Mutating an antibody Fv against a Pichia Pop8-like protein

The target is the ribonucleases P/MRP subunit Pop8-like domain-containing protein from Pichia.

Target sequence: MNESEWQLRVRNSQWYYFRLEFVSYKNVHPDPTTWKLSILKCLQQLRGVFGEAIDFDVLSNGTINDSETIVRVPFPDRQMFAECISAGDLCDLDGSIRVIGKSVSLQGVVTTKM

Starting Fv, numbered sequentially along each chain: VH: QVQLVESGPEMRKPGESLKISCKTSGYTSSLRAIAWVRQLPGKGLQWMGIILLDKGRIRYHPSVQGHVTMSTDSSLTTAYLQWSSLKASDTGIYYCARVSLLPSGFFYLDSWGQGTLVTVSS VL: DIQLTQSPDSLAVSLGERATINCKSSQSLLNSFNGKNSLAWYQHKSGQPPKLLFFWASSRASGVSDRFSGSGSGTDFTLTIDNLQAEDVALYYCQHSHYDTANFGQGTKLEIK

Predicted starting complex, target first:
């Protein structure tokens, strides 16, 4: 994403950031596509079309480690997103998603662990 | 102020097609969710489904799945409800309503169109 | 699915008196996250669209007379109309939403005695 595209996106919406951990007995490390699909399924299962409508982004490369990722969510959707992830049964994966950090800024979620 | 203006009364015979409309205006939020609710003769209010105009997402109630189609126009301001083949049992009043969604996932219908009377008889 | 059962199916109340309409759900509507009940009430007068009266069981919608009140929690909810007026003649419905669907009670018809 070039700098002007990033600036335009920030001007049009405020984001909220979650740091997520995949917890598995099988040492599975989801790739970004698996993160996206698993989160979409959780949102769909708990809120139907309203969950499906949340425009979240899995930010590429959890530079933290292989079992974690950072997701950004439109600020108005942050509460619904959090409730779905916390209550969601991740039955299609051999594991669960845990929220280990959240912040209004990307830097805040990278440097802080819950 | 949200307003919903529905198309006028319709008379049809069984097997005919029909498309009714619900024009929306006055939205201040980015999520434009419209529900369809009907009242058949001698019955109470019945949920038919929901369309998210801006996102193109639709959820039909099982009782109308496959029998009706919900859609929107290119400007994403009008909701449509249509039948490819009407039945006499479709006779009733059809309301569109604005869905007000709360962060917890609870929603209610805070603005309603005037209703469209659909009469289907031989 | 959560079912809503209203009682009575109809009632007749004298002008100036109190009307009471009950709604019972098959499961608790109490949201453990915020402590509020996921129930709405509507008034449906002949020849008019339905009108929202309450959400969160007891939160009054804009333009609703303070003669109306909503109460209850869990599985039992009540709509109360004090000092009944002729214009209150209508059908009344409770409503719950789950996921992306809503369910209505069967309705209660209110008439002047």
């Amino acid at each position: 994403m070039n700098e002007s595209e990033w600036q335009l996106r920030v001007r049009n919406s405020q984001w909220y950031y979650f740091r997520l951990e995949f917890v598995s007995y099988k040492n599975v490390h989801p790739d970004p596509t698996t993160w996206k699909l698993s989160i979409l399924k959780c949102l769909q299962q708990l809120r139907g079309v309203f969950g499906e409508a949340i425009d979240f982004d899995v930010l590429s490369n959890g530079t933290i480690n292989d079992s974690e990722t950072i997701v950004r969510v439109p600020f108005p959707d942050r509460q619904m997103f959090a409730e779905c992830i916390s209550a969601g049964d991740l039955c299609d994966l051999d594991g669960s998603i845990r929220v280990i950090g959240k912040s209004v800024s990307l830097q805040g979620v990278v440097t802080t662990k819950m | 102020q949200v307003q919903l203006v529905e198309s006028g009364p319709e008379m049809r015979k069984p097997g005919e097609s029909l498309k009714i409309s619900c024009k929306t205006s006055g939205y201040t939020s980015s999520l434009r969710a419209i529900a369809w609710v009907r009242q058949l003769p001698g019955k109470g209010l019945q949920w038919m489904g929901i369309i998210l105009l801006d996102k193109g997402r639709i959820r039909y109630h099982p009782s109308v799945q496959g029998h009706v189609t919900m859609s929107t126009d290119s400007s994403l301001t009008t909701a449509y409800l249509q039948w490819s083949s009407l039945k006499a049992s479709d006779t009733g009043i059809y309301y569109c309503a604005r869905v007000s969604l709360l962060p917890s996932g609870f929603f209610y219908l805070d603005s309603w169109g005037q209703g469209t009377l659909v009469t289907v008889s031989s | 699915d959560i079912q809503l059962t209203q009682s009575p199916d109809s009632l007749a109340v004298s002008l100036g008196e109190r009307a009471t309409i009950n709604c019972k759900s098959s499961q608790s509507l109490l949201n453990s996250f915020n402590g509020k009940n996921s129930l709405a009430w509507y008034q449906h007068k002949s020849g008019q669209p339905p009108k929202l009266l309450f959400f969160w069981a007891s939160s009054r919608a804009s333009g609703v007379s303070d003669r109306f009140s909503g109460s209850g929690s869990g599985t039992d909810f009540t709509l109360t109309i004090d000092n009944l007026q002729a214009e209150d003649v209508a059908l009344y419905y409770c409503q719950h939403s789950h996921y992306d669907t809503a369910n209505f009670g069967q309705g209660t018809k209110l008439e002047i005695k």

All structures and effects described here are computed, by modelling each complex and evaluating its interface, rather than measured.

The first mutant is VH Arg59Gln/VL Phe33Trp. Predicted affinity decreases, so the starting Fv remains the working design. VH Arg59 lies against target Val49 and forms a salt bridge with target Glu52, while VL Phe33 rests on target Glu83. Glutamine removes a charge and tryptophan demands more room. Either could be costly, but the mutant has no reliable modelled complex to show which.

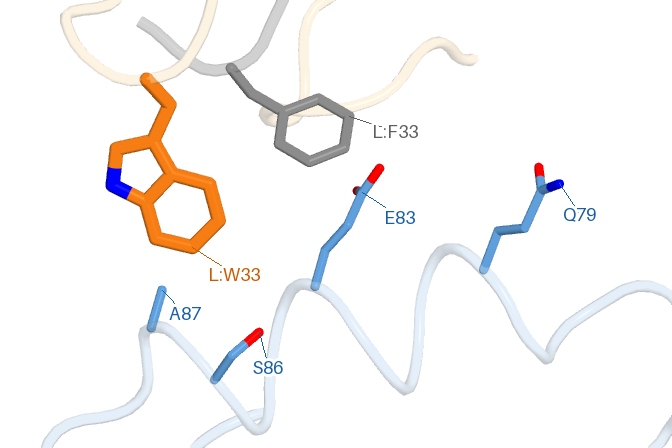
VL Phe33Trp near target Gln79, Glu83, Ser86 and Ala87, with the old side chain gray, the new one orange and target residues blue. The close-ups each come from a single predicted structure, whose polar contacts are dashed; some don't hold up in repeat predictions, and the text doesn't count them.

VH Pro103Lys leaves predicted affinity about the same and is not kept. This CDR-H3 proline sits against target Gln79, which the lysine only grazes. Loosening that contact costs little, suggesting that it is peripheral.

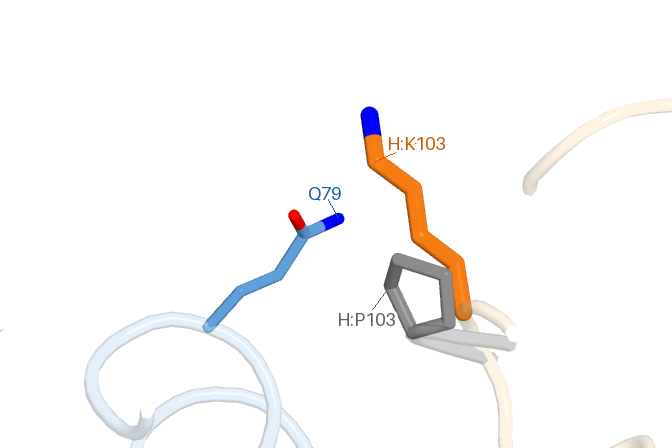
VH Pro103Lys beside target Gln79.

With VH Leu101Pro/VL Phe33Trp, predicted affinity decreases, and the pair is dropped. VH Leu101 makes hydrophobic contact with target Phe50 and Met80. Proline would shorten its reach and constrain the CDR-H3 backbone, although the mutant cannot be placed with confidence. The VL tryptophan has now appeared in two unfavorable pairs and may share the blame.

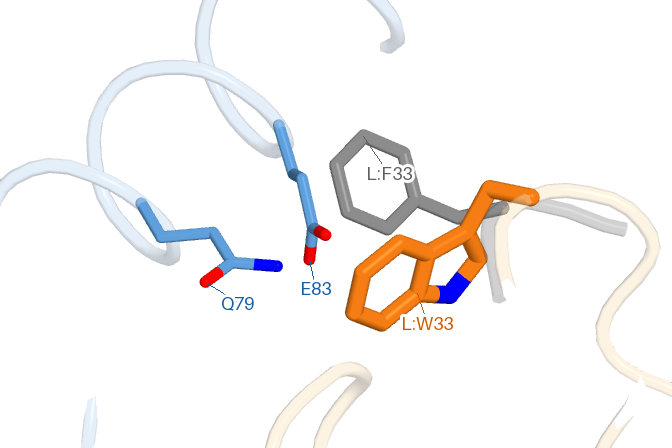
VL Phe33Trp, overlaid on the earlier pose, with target Gln79 and Glu83.

VH Leu31Gly/Lys55Thr decreases predicted affinity and is set aside. In the working design, VH Leu31 touches target Phe50, and VH Lys55 meets target Ala53 while pairing with target Asp55. The mutations remove a nonpolar side chain and a positive charge together. The resulting binding geometry is uncertain, and their effects cannot be separated.

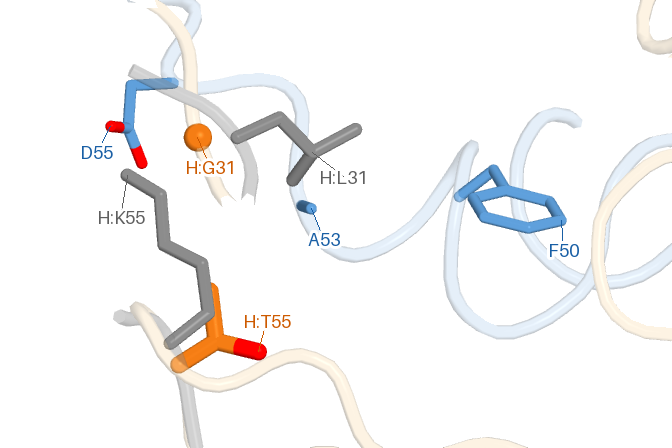
VH Leu31Gly/Lys55Thr, overlaid on the earlier pose, with target Phe50, Ala53 and Asp55.

Next comes VH Leu101Met alone. Predicted affinity decreases, and leucine stays. Methionine is also hydrophobic, but it is longer, unbranched and more flexible. No dependable complex emerges, so it is only an inference that the space beside target Phe50 and Met80 selects for shape as well as nonpolar character.

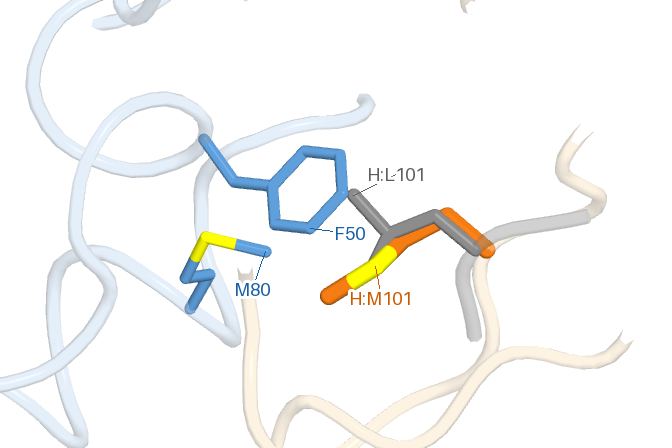
VH Leu101Met, overlaid on the earlier pose, with target Phe50 and Met80.

For VH Arg59Met/VL Tyr99Pro, predicted affinity is essentially unchanged, and neither mutation is adopted. Methionine preserves the contact with target Val49 but gives up the salt bridge to target Glu52, and VH Arg57 slips off target Val49. In CDR-L3, proline meets target Arg47 and Gly48, whereas tyrosine lay against target Leu46. The salt bridge may be dispensable, or a gain in VL may mask a loss in VH.

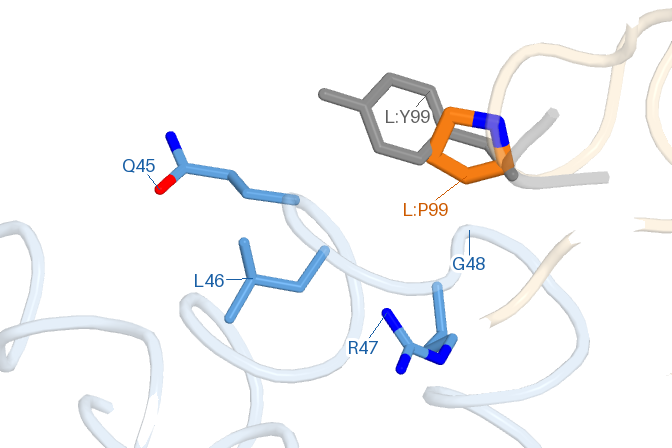
VL Tyr99Pro with target Gln45, Leu46, Arg47 and Gly48.

The double mutant VH Leu52Val/Leu101Ser decreases predicted affinity and is discarded. VH Leu52 covers target Val49 and Phe50, and VH Leu101 contacts the same phenylalanine. Valine is shorter than leucine, and serine is small and polar, so the pair probably leaves this hydrophobic patch less well buried. The modelled arrangement is too uncertain to confirm this.

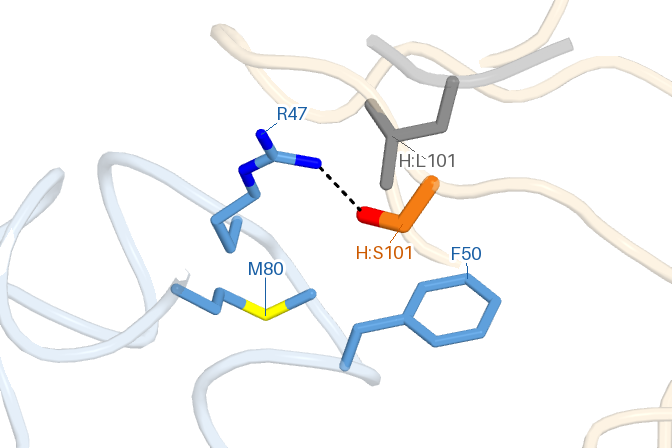
VH Leu101Ser with target Arg47, Phe50 and Met80.

When VH Val99Ser is introduced, predicted affinity decreases, so valine is retained. It is another of the aliphatic residues gathered around target Phe50. The mutant yields no trustworthy pose, but a hydroxyl here would plausibly lose contact with water without gaining a good hydrogen-bond partner.

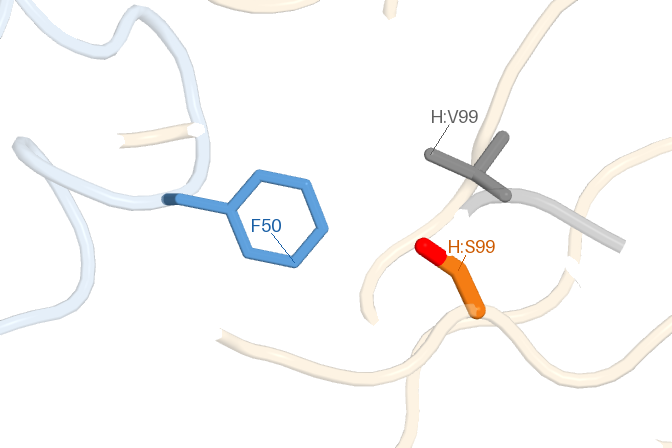
VH Val99Ser beside target Phe50.

VL Tyr99Gly increases predicted affinity, and this mutant becomes the working design. Tyrosine rested on target Leu46, whereas glycine only brushes target Leu46, Arg47 and Phe50, so direct contacts do not explain the gain. Removing the large ring may relieve crowding, or glycine's flexible backbone may let CDR-L3 settle more comfortably. The earlier tolerance of the pair containing VL Pro99 also suggests that the ring is unnecessary.

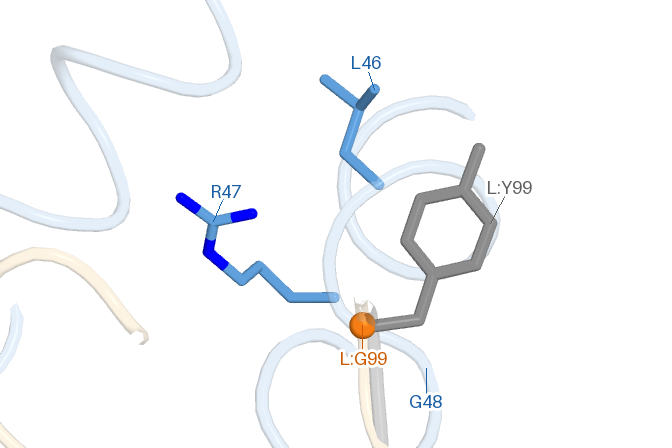
VL Tyr99Gly, with the two binders superimposed, near target Leu46, Arg47 and Gly48.

Adding VH Leu52Arg/VL Phe33Ile decreases predicted affinity sharply, and both are rejected. Arginine brings a long, charged side chain to a position that faces the nonpolar target Val49 and Phe50. That is a likely mismatch, but isoleucine also replaces the flat ring lying on target Glu83, and there is no credible model of the complex to distinguish the two.

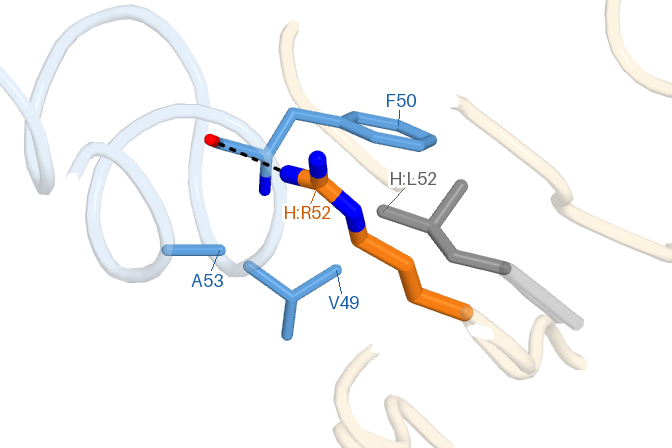
VH Leu52Arg with target Val49, Phe50 and Ala53.

After VH Ile58Phe, predicted affinity holds roughly steady, and the working design keeps isoleucine. Either side chain makes only glancing contact with target Val49. Elsewhere, VH Leu31 regains a contact with target Phe50 that had lapsed in the working design, while VH Ser104 loses its backbone hydrogen bond to target Arg47 and VL Phe33 leaves target Glu83. These shifts may roughly cancel.

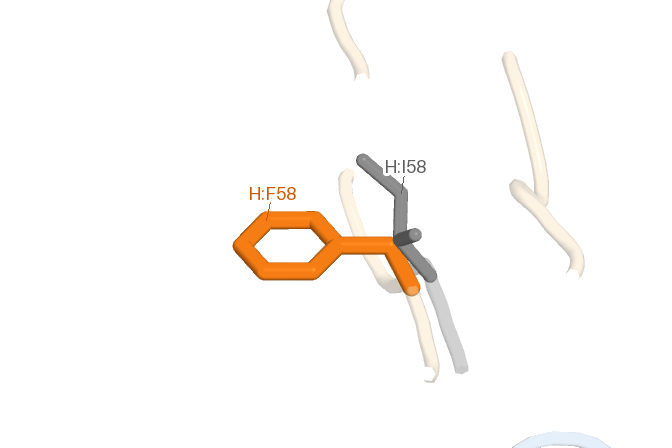
VH Ile58Phe, with no target residue close enough to be drawn.

With VH Leu31Asn/Ser104Gly, predicted affinity increases, and both mutations enter the working design. VH Leu31 had no stable contact, and asparagine only skims target Phe50. At VH position 104, a backbone hydrogen bond to target Arg47 gives way to one with target Glu83.

The changes spread further. VH Ala33 now meets target Phe50, VH Arg59 contacts target Val49, and VH Arg57 trades its contact with that valine for a hydrogen bond to the backbone of target Glu52. The salt bridge from VH Lys55 to target Asp55 disappears, as does the contact of VH Pro103 with target Gln79. Glycine may let CDR-H3 reseat, but neither mutation is tested alone, so the credit belongs to the pair.

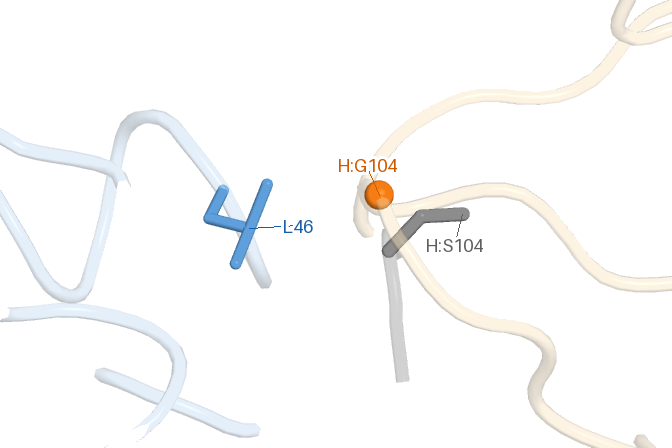
VH Ser104Gly, with the two binders superimposed, near target Leu46.

VH Pro103Leu/VL Asp100Glu produces a large decrease in predicted affinity and is not carried forward. VH Pro103 is only lightly in touch with target Arg47 and Glu83. VL Asp100, by contrast, fits against target Gly48, Val49 and Phe50 and hydrogen-bonds to that valine's backbone. Glutamate's extra methylene could push the carboxylate out of position, although losing proline might also reshape CDR-H3. The mutant's placement is unresolved, leaving both explanations open.

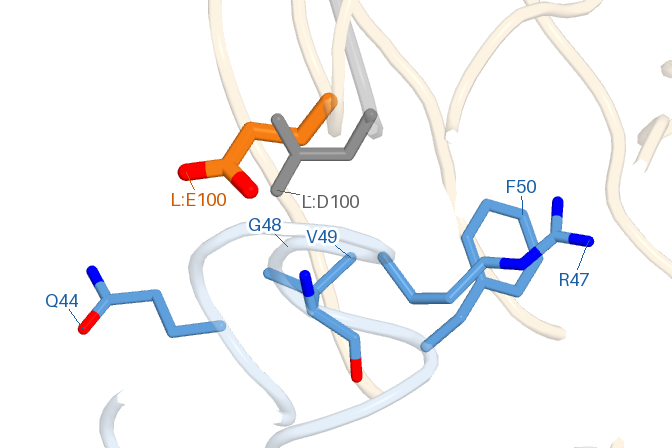
VL Asp100Glu, overlaid on the earlier pose, with target Gln44, Arg47, Gly48, Val49 and Phe50.

In the mutant VH Leu52Ile/Tyr108Val, predicted affinity increases, and the pair is kept. Isoleucine retains leucine's size and its contacts with target Val49 and Phe50, while neither residue at VH position 108 steadily touches the target. VH Asn31 now settles against target Phe50 and VL His98 against target Leu46, and VH Arg57 stops packing against target Glu52. The gain could reflect altered branching in CDR-H2, an indirect adjustment of CDR-H3, or both.

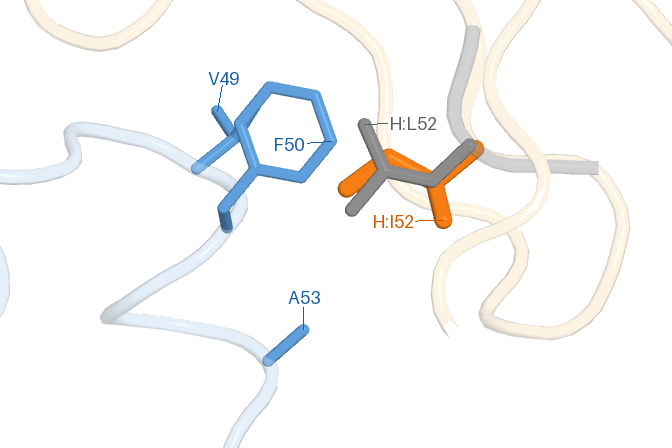
VH Leu52Ile with target Val49, Phe50 and Ala53.

This working design is the best overall. It carries VH Leu31Asn/Leu52Ile/Ser104Gly/Tyr108Val and VL Tyr99Gly, has a confidently modelled interface, and shows a large increase in predicted affinity over the starting Fv.

Final sequence: VH: QVQLVESGPEMRKPGESLKISCKTSGYTSSNRAIAWVRQLPGKGLQWMGIIILDKGRIRYHPSVQGHVTMSTDSSLTTAYLQWSSLKASDTGIYYCARVSLLPGGFFVLDSWGQGTLVTVSS VL: DIQLTQSPDSLAVSLGERATINCKSSQSLLNSFNGKNSLAWYQHKSGQPPKLLFFWASSRASGVSDRFSGSGSGTDFTLTIDNLQAEDVALYYCQHSHGDTANFGQGTKLEIK

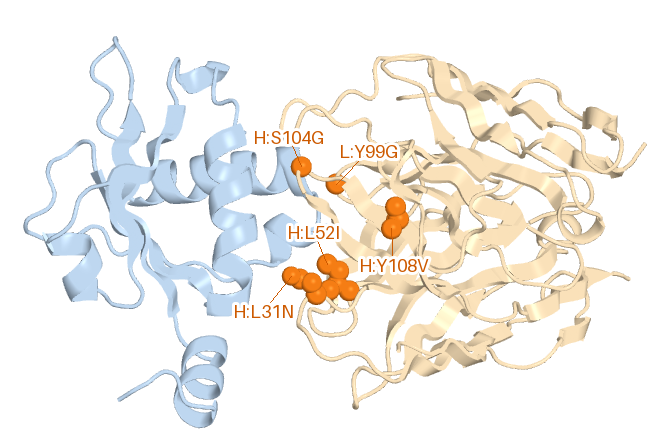
The whole final complex, with the target pale blue, the Fv pale orange and side chains that differ from the start as orange spheres.

The predictions favor a close hydrophobic fit around target Val49 and Phe50. VH Ile50 and Ile52 contact both, and VH Asn31, Ala33 and Leu101 add to the cover over the aromatic ring. A branched aliphatic side chain of leucine's size appears to suit VH positions 52 and 101, and valine is preferred to serine at VH position 99.

Around this core, the models favor hydrogen bonds involving backbone: VL Asp100 to target Val49, VL His98 to target Gln45, VH Leu102 to target Arg47, and VH Gly104 to target Glu83. Glycine suits VL position 99 and, alongside VH Asn31, VH position 104. The original salt bridges seem less important, since VH Lys55 and Arg57 end up simply resting on target Ala53, and VH Arg59 on target Val49.

The clearest changes to avoid are VH Val99Ser and even the conservative VH Leu101Met, each of which lowers predicted affinity alone. On the weaker evidence of paired mutations, the predictions also argue against shrinking or charging VH position 52, putting proline or serine at VH position 101, replacing VL Phe33, and lengthening VL Asp100.